The target was a DUF707 domain-containing protein from Neobacillus.

Target sequence: MNKIEKNRYLLVCRAGDNSLHKSWIEPKDYKNFDLLIDYYGDKPELFVNDGDFYYQNKGPRWPGHYNLLNNLGDFFFKYDAVCFIADDIYTNACTISKMFDLFSAHDLWLAQPALTRDSFFSHNITLENPLYILRYTNYVEIMVPIFSSYALKMCWETFGKVKSGWGLDFLWPILLDNPTNKISVLDSVSVKHTRPVKKGNLYKSLNVSPFEELKKILKEYNLKIKKIEYGGIHRLH

Starting minibinder: MISPLWDRKNDELIIFVNVDSLTEEEFEELLRFLRSNPAEKKEVDEDKIVFRLRIKGQRILQILYFKDSERARRVLS

A model of the two together, with the target as the first chain:
Amino acid sequence: MNKIEKNRYLLVCRAGDNSLHKSWIEPKDYKNFDLLIDYYGDKPELFVNDGDFYYQNKGPRWPGHYNLLNNLGDFFFKYDAVCFIADDIYTNACTISKMFDLFSAHDLWLAQPALTRDSFFSHNITLENPLYILRYTNYVEIMVPIFSSYALKMCWETFGKVKSGWGLDFLWPILLDNPTNKISVLDSVSVKHTRPVKKGNLYKSLNVSPFEELKKILKEYNLKIKKIEYGGIHRLH
Amino acid sequence: MISPLWDRKNDELIIFVNVDSLTEEEFEELLRFLRSNPAEKKEVDEDKIVFRLRIKGQRILQILYFKDSERARRVLS
């Protein structure tokens, strides 16, 4: 849309006061994505100039992403890919831009960057595997998912189903009809997850167990937890 | 809950409204707002109307989504 100047890709962050997003726009010479900062804290001037777009929306991360998509209409669907990045990810603009380029070059629907081995992590499948450029999987975590426009259209209404986000990542591959070569962990682009999983005060304040929400999603959609690697594209040496 | 999206590069406030989801009172408030702030430019597409406004020097892009042609006609009149 010529009324909204934009890059090909969008990076979306629900940012709290300790967000790491400032490093994501450096170096400025290579940045193929717009940054939308959706600030949920109580200091409205704190990050107003940090991204390409600024929004304010209270609440938990994944319901907040749902509200953002619901409120902004077709804004998101004009991007070729949209990545929802947790605010505790350490990375840079070069890595993020390569991530998007790799995603598009391989015609993927849903992906994530690999996690560095010194990250806080939940699932071994997400850790960087140096043998691959990328691995095809049936699983991408809620931490840093990248959606094609198609995948976003198919999946975005799920973002509000649970407060913790737990369970959504098992649901998305099902909604995409379990492809064997469209869902991926991108091993050649890794990022660092810098904070422990499941230990934020948000879950305590919500008075909701992430495990109970996971059980609810698995039951509602009759899902079984099964993470699969279908192979991948090996690095050339 | 209608926060504006700030487009920093263009210094533009973007306000998205699903016109069909408004109560009649809310819709009449929207009409009064548009009447009180005549657009510098208006664009009409199949399912949306875009108003380019300026209020106290701030550019505003008001985007109205609709399926109800009667409300669209009232906005355009």

All structures and changes in binding described here were computed, not measured.

## Variant 1: strand 1 and helix 2

Binding was assessed for the L5V/L61M variant, which was predicted to bind far less strongly than the baseline, initially the starting design. Binder L5, in strand 1, had nestled among target L36, F53, Y55, L72 and F75, whereas L61 only grazed target I4. No reliable pose emerged. The shorter valine may have underfilled this hydrophobic patch.

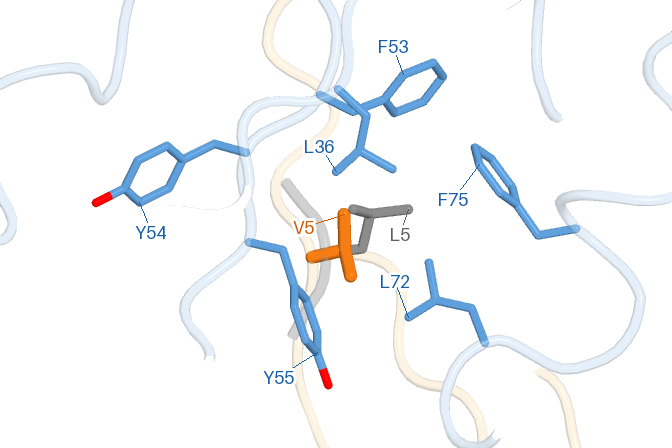
L5V on the earlier pose near target L36, F53 and F75, with the old side chain gray, the new orange and target residues blue. Dashes in these pictures mark polar contacts in a single prediction; only those that persist from model to model count as bonds in the text.

## Variant 2: strand 1

For L5F/W6E/D7Y, the predicted result was a large loss relative to the baseline. Binder W6 had lain against target V48 and Y54, pairing backbones with Y54, and D7 had touched target F53. The variant could not be placed with confidence. Phenylalanine may have crowded the patch, and glutamate would replace tryptophan's broad ring poorly.

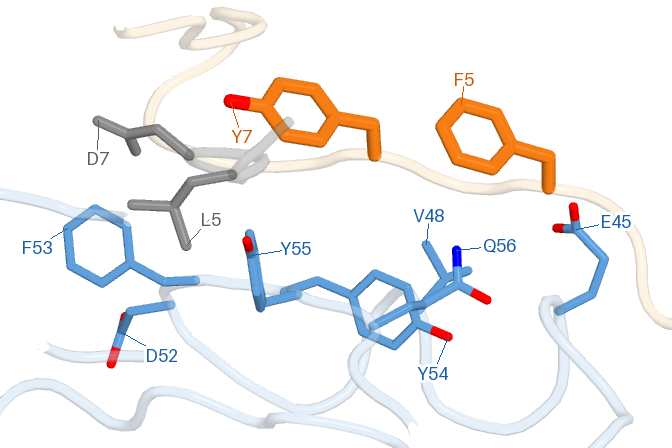
L5F and D7Y on the earlier pose, near target F53, Y54 and Y55.

## Variant 3: a loop and strand 4

K9Y/R52M, set against the baseline, was a far weaker predicted binder. Binder K9, in the loop after strand 1, had brushed target E5 and D52, while R52 in strand 4 rested against the like-charged target K3. The pose became uncertain, perhaps because the lysine's charge had suited its acidic neighbors.

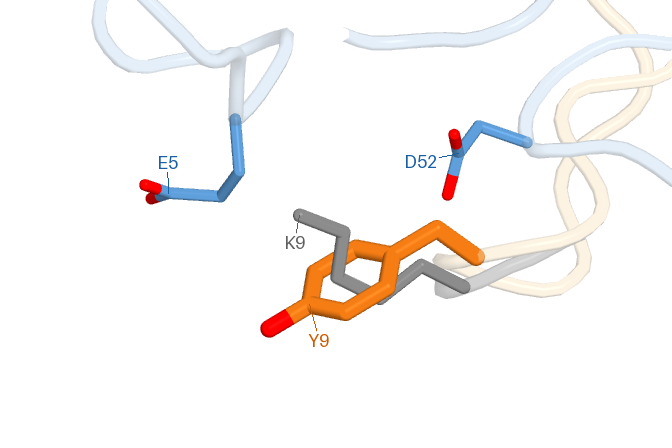
K9Y on the earlier pose, near target E5 and D52.

## Variant 4: strands 1 and 4

The M1R/L5H/V50D variant was predicted to bind far less strongly than the baseline. Binder M1 and V50 had made no lasting target contact, and no dependable pose remained. Polar histidine plausibly suited L5's hydrophobic surroundings poorly, although aspartate could also have destabilized strand 4.

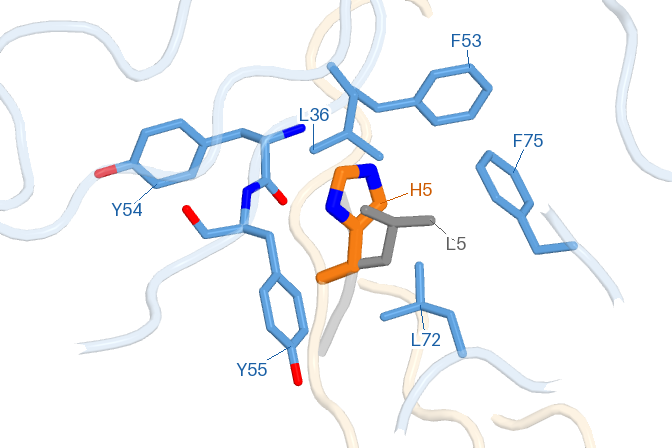
L5H on the earlier pose, near target F53, L72 and F75.

## Variant 5: two strands and a helix

Binding was examined for L5Q/F16R/L61P, and the prediction was a large loss. Binder F16, in strand 2, had shared target L72 and F75 with L5. Both positions became polar, while proline risked disrupting helix 2. Any of these might explain why no credible pose was found.

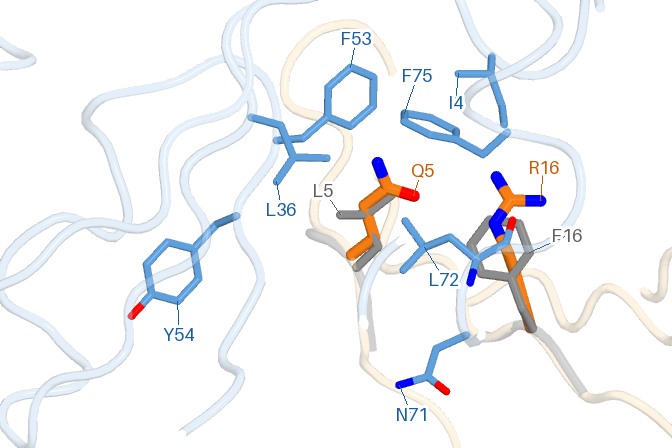
L5Q and F16R on the earlier pose, near target F53, L72 and F75.

## Variant 6: strands 3 and 4

E43S/R52G was a roughly equivalent predicted binder and was not carried forward. Binder E43 had formed a salt bridge with target K3, while R52 held a positive charge beside it. Neither replacement kept steady contact. Attraction and repulsion may have canceled, or neither mattered much.

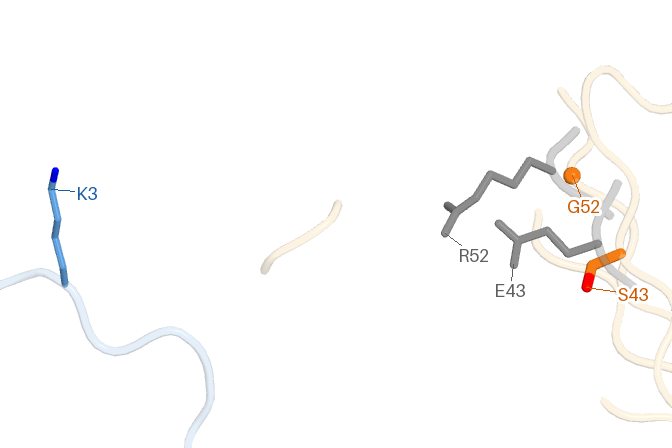
R52G and E43S near target K3.

## Variant 7: strands 1 and 2

When L5N/E12G was assessed, it was predicted to bind far less strongly than the baseline. Binder E12 had no persistent target contact, so the absence of a trustworthy pose pointed toward L5, where asparagine offered a short, polar substitute for leucine. Glycine might also have loosened strand 2.

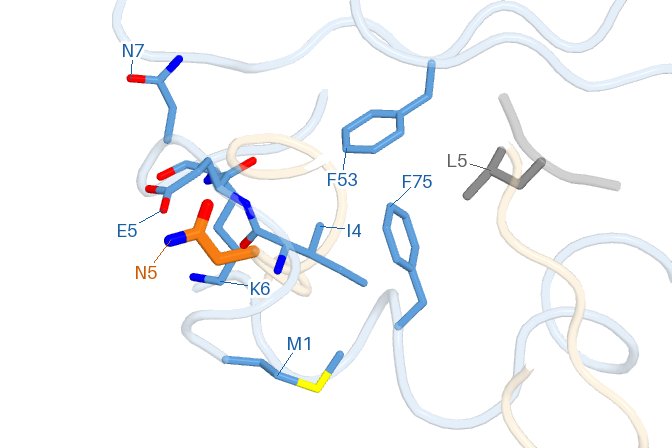
L5N on the earlier pose, near target I4, F53 and F75.

## Variant 8: positions 3, 5 and 52

For S3A/L5Y/R52S, the computed result was a large loss. Binder S3 had touched target Y55 and hydrogen-bonded to the backbone of target Q56. Alanine lacked the hydroxyl for that bond, and tyrosine was possibly too bulky to replace L5. The variant's placement was unresolved.

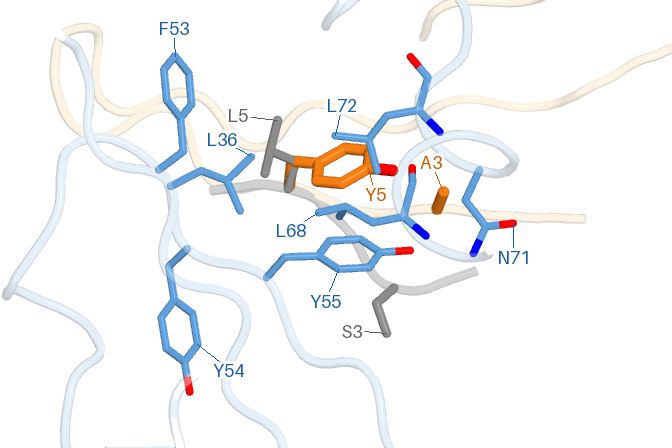
L5Y and S3A on the earlier pose, near target F53, Y55 and L72.

## Variant 9: two alanines

K9A/R52A, set against the baseline, was a far weaker predicted binder. It yielded no reliable pose. Because binder R52 had been replaced without evident cost in variant 6, suspicion fell on K9, despite its slight contact with target E5 and D52.

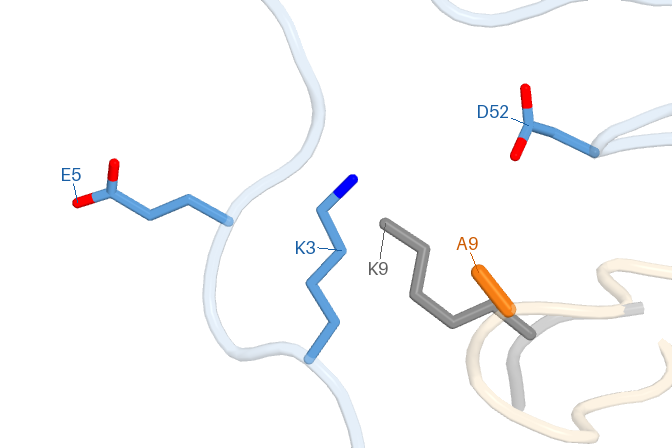
K9A near target K3, E5 and D52.

## Variant 10: positions 1, 3 and 50

The M1K/S3D/V50I variant was predicted to bind far less strongly than the baseline. Of these binder positions, only S3 had steadily engaged the target, and the new pose was uncertain. An ordinarily charged aspartate cannot donate serine's hydrogen bond and may have fitted poorly beside target Y55.

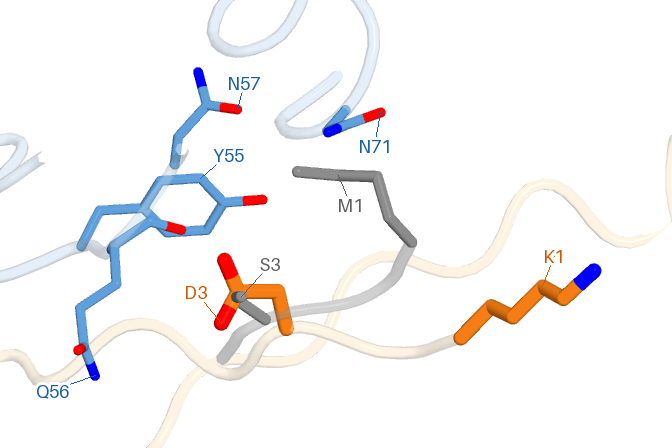
S3D and M1K on the earlier pose, near target Y55 and Q56.

## Variant 11: two charge reversals

Binding was examined for K41E/D45K, and the prediction was a gain, making it the new baseline. Neither binder position, in strand 3 and the following loop, contacted the target steadily before or after. Elsewhere, binder K9 gained a salt bridge with target D34 and contact with I4, while binder N10 met target K3. The benefit seemed indirect, perhaps electrostatic.

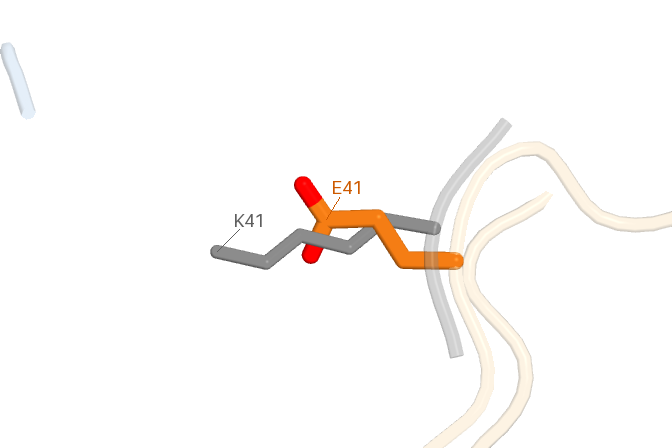
K41E, with no target residue close enough to be drawn.

## Variant 12: along helix 2

G57P/Y65Q/D68N was a stronger predicted binder and became the baseline. Binder Y65 had touched target G73 and hydrogen-bonded to D74; in a shifted pose, Q65 lay against target P44. Binder positions 57 and 68 remained without steady contact.

The previously introduced binder E41 and K45 now formed salt bridges with target K3 and D74, respectively, while binder K48 lost its bridge to D74. Binder S3 switched its hydrogen bond from target Q56 to Y55, and binder W6 left target V48. The shift may have paired charges better, but no single substitution could be credited.

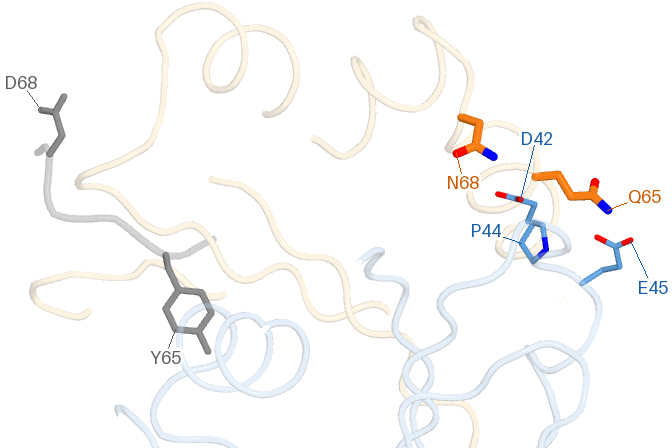
Y65Q and D68N near target D42, P44 and E45, with the old binder laid onto the new pose.

## Variant 13: positions 5 and 16

When L5R/F16I was assessed, it was predicted to bind far less strongly than the baseline. No dependable pose was obtained. Arginine brought charge to L5's hydrophobic site, and isoleucine may not have matched the reach of binder F16 toward target L72 and F75.

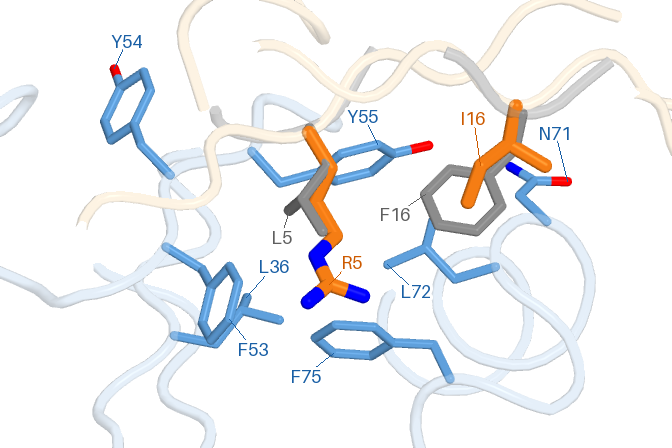
L5R and F16I on the earlier pose, near target F53, L72 and F75.

## Variant 14: positions 4 and 9

For P4S/K9L, the predicted result was a large loss. Binder position 4 grazed target Y54 and Y55 as either residue. L9 still touched target D52 but lost K9's contact with I4 and salt bridge with D34, again suggesting that lysine mattered. Binder F16 also left target F75 and binder K45 left target D74, although binder L64 gained target P44.

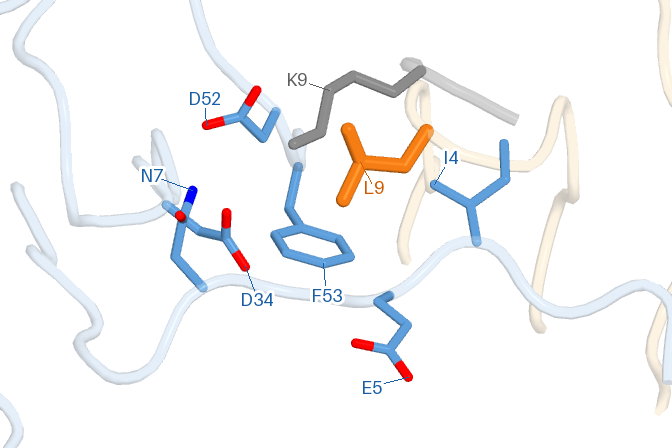
K9L near target I4, D34 and D52.

## Variant 15: positions 64 and 67

L64F/K67Q, set against the baseline, was a stronger predicted binder and replaced it. In helix 2, binder L64 had touched target Y54; F64 also reached target Q56 and hydrogen-bonded to it through its own backbone. Binder K67 had bonded to Q56's backbone, and Q67 still bonded to that residue. The larger ring plausibly covered this surface better, although binder F16 and L61 lost target F75 and V48, respectively.

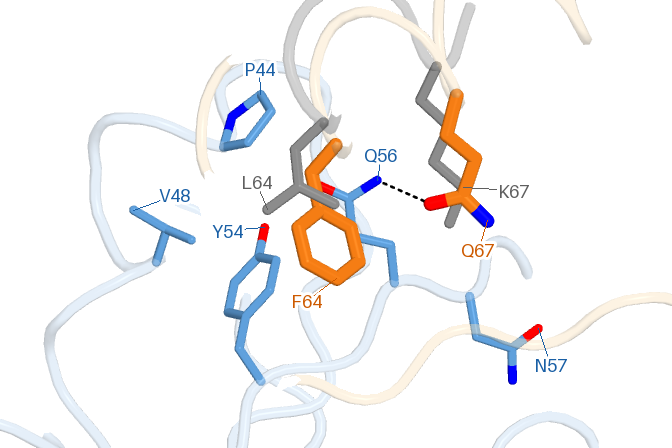
L64F and K67Q near target V48, Y54 and Q56.

## Variant 16: helix 1 and strand 4

The E28Q/R52F variant was predicted to bind less strongly than the baseline. Binder position 28 stayed out of contact, and F52 only skimmed target K3, removing R52's like charge. However, binder E41 lost its salt bridge with K3 and binder S3 its hydrogen bond to target Y55. These losses perhaps outweighed binder F64's new contact with target V48.

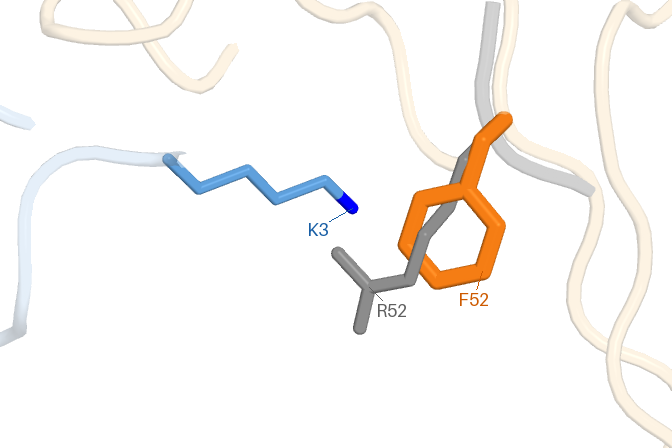
R52F near target K3.

## Variant 17: positions 18, 36 and 56

Binding was examined for N18D/S36R/K56S, and the prediction was approximate parity, so the baseline stood. Binder N18, in strand 2, had brushed target N70 and N71, and D18 made no steady contact. Neither did binder positions 36 and 56, before or after, consistent with peripheral roles.

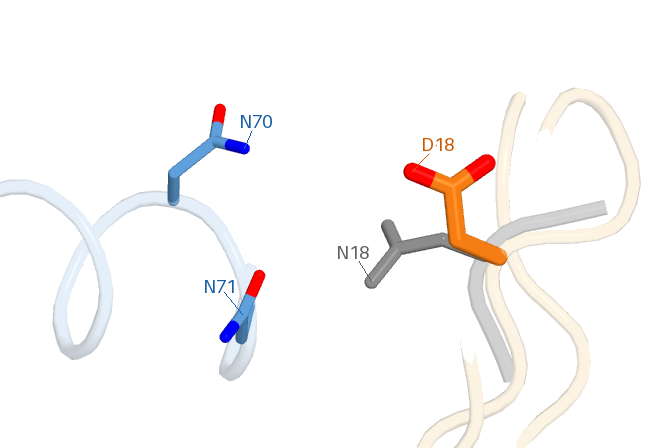
N18D near target N70 and N71.

## What the target favored

The best design was variant 15, carrying K41E, D45K, G57P, L64F, Y65Q, K67Q and D68N. Its interface was modelled with confidence, and it was predicted to bind far better than the start.

Final sequence: MISPLWDRKNDELIIFVNVDSLTEEEFEELLRFLRSNPAEEKEVKEDKIVFRLRIKPQRILQIFQFQNSERARRVLS

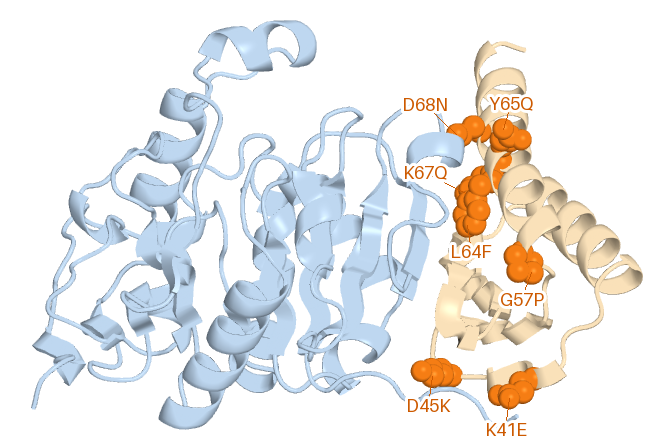
The final complex, with the target pale blue, the binder pale orange and side chains differing from the start as orange spheres.

The predictions favored a binder strand whose W6 and R8 paired backbones with target Y54 and D52, with a small hydrogen-bonding serine at position 3 beside target Y55. They favored leucine at binder position 5 against target F53, Y55, L72 and F75, with F16 alongside on L72. Around this core, they favored binder K9 opposite target D34, binder E12 and E41 opposite target K3, and binder K45 opposite target D74. In helix 2, the preferred arrangement set aromatic F64 against target Y54 and Q56, with the amides Q67 and N68 bonding to Q56, and L61 and Q65 against target P44.

The substitutions to avoid, by these predictions, were smaller, aromatic, polar or charged replacements for binder L5, uncharged replacements for K9, and alanine or aspartate at S3. Each accompanied a large predicted loss, although none was tested alone.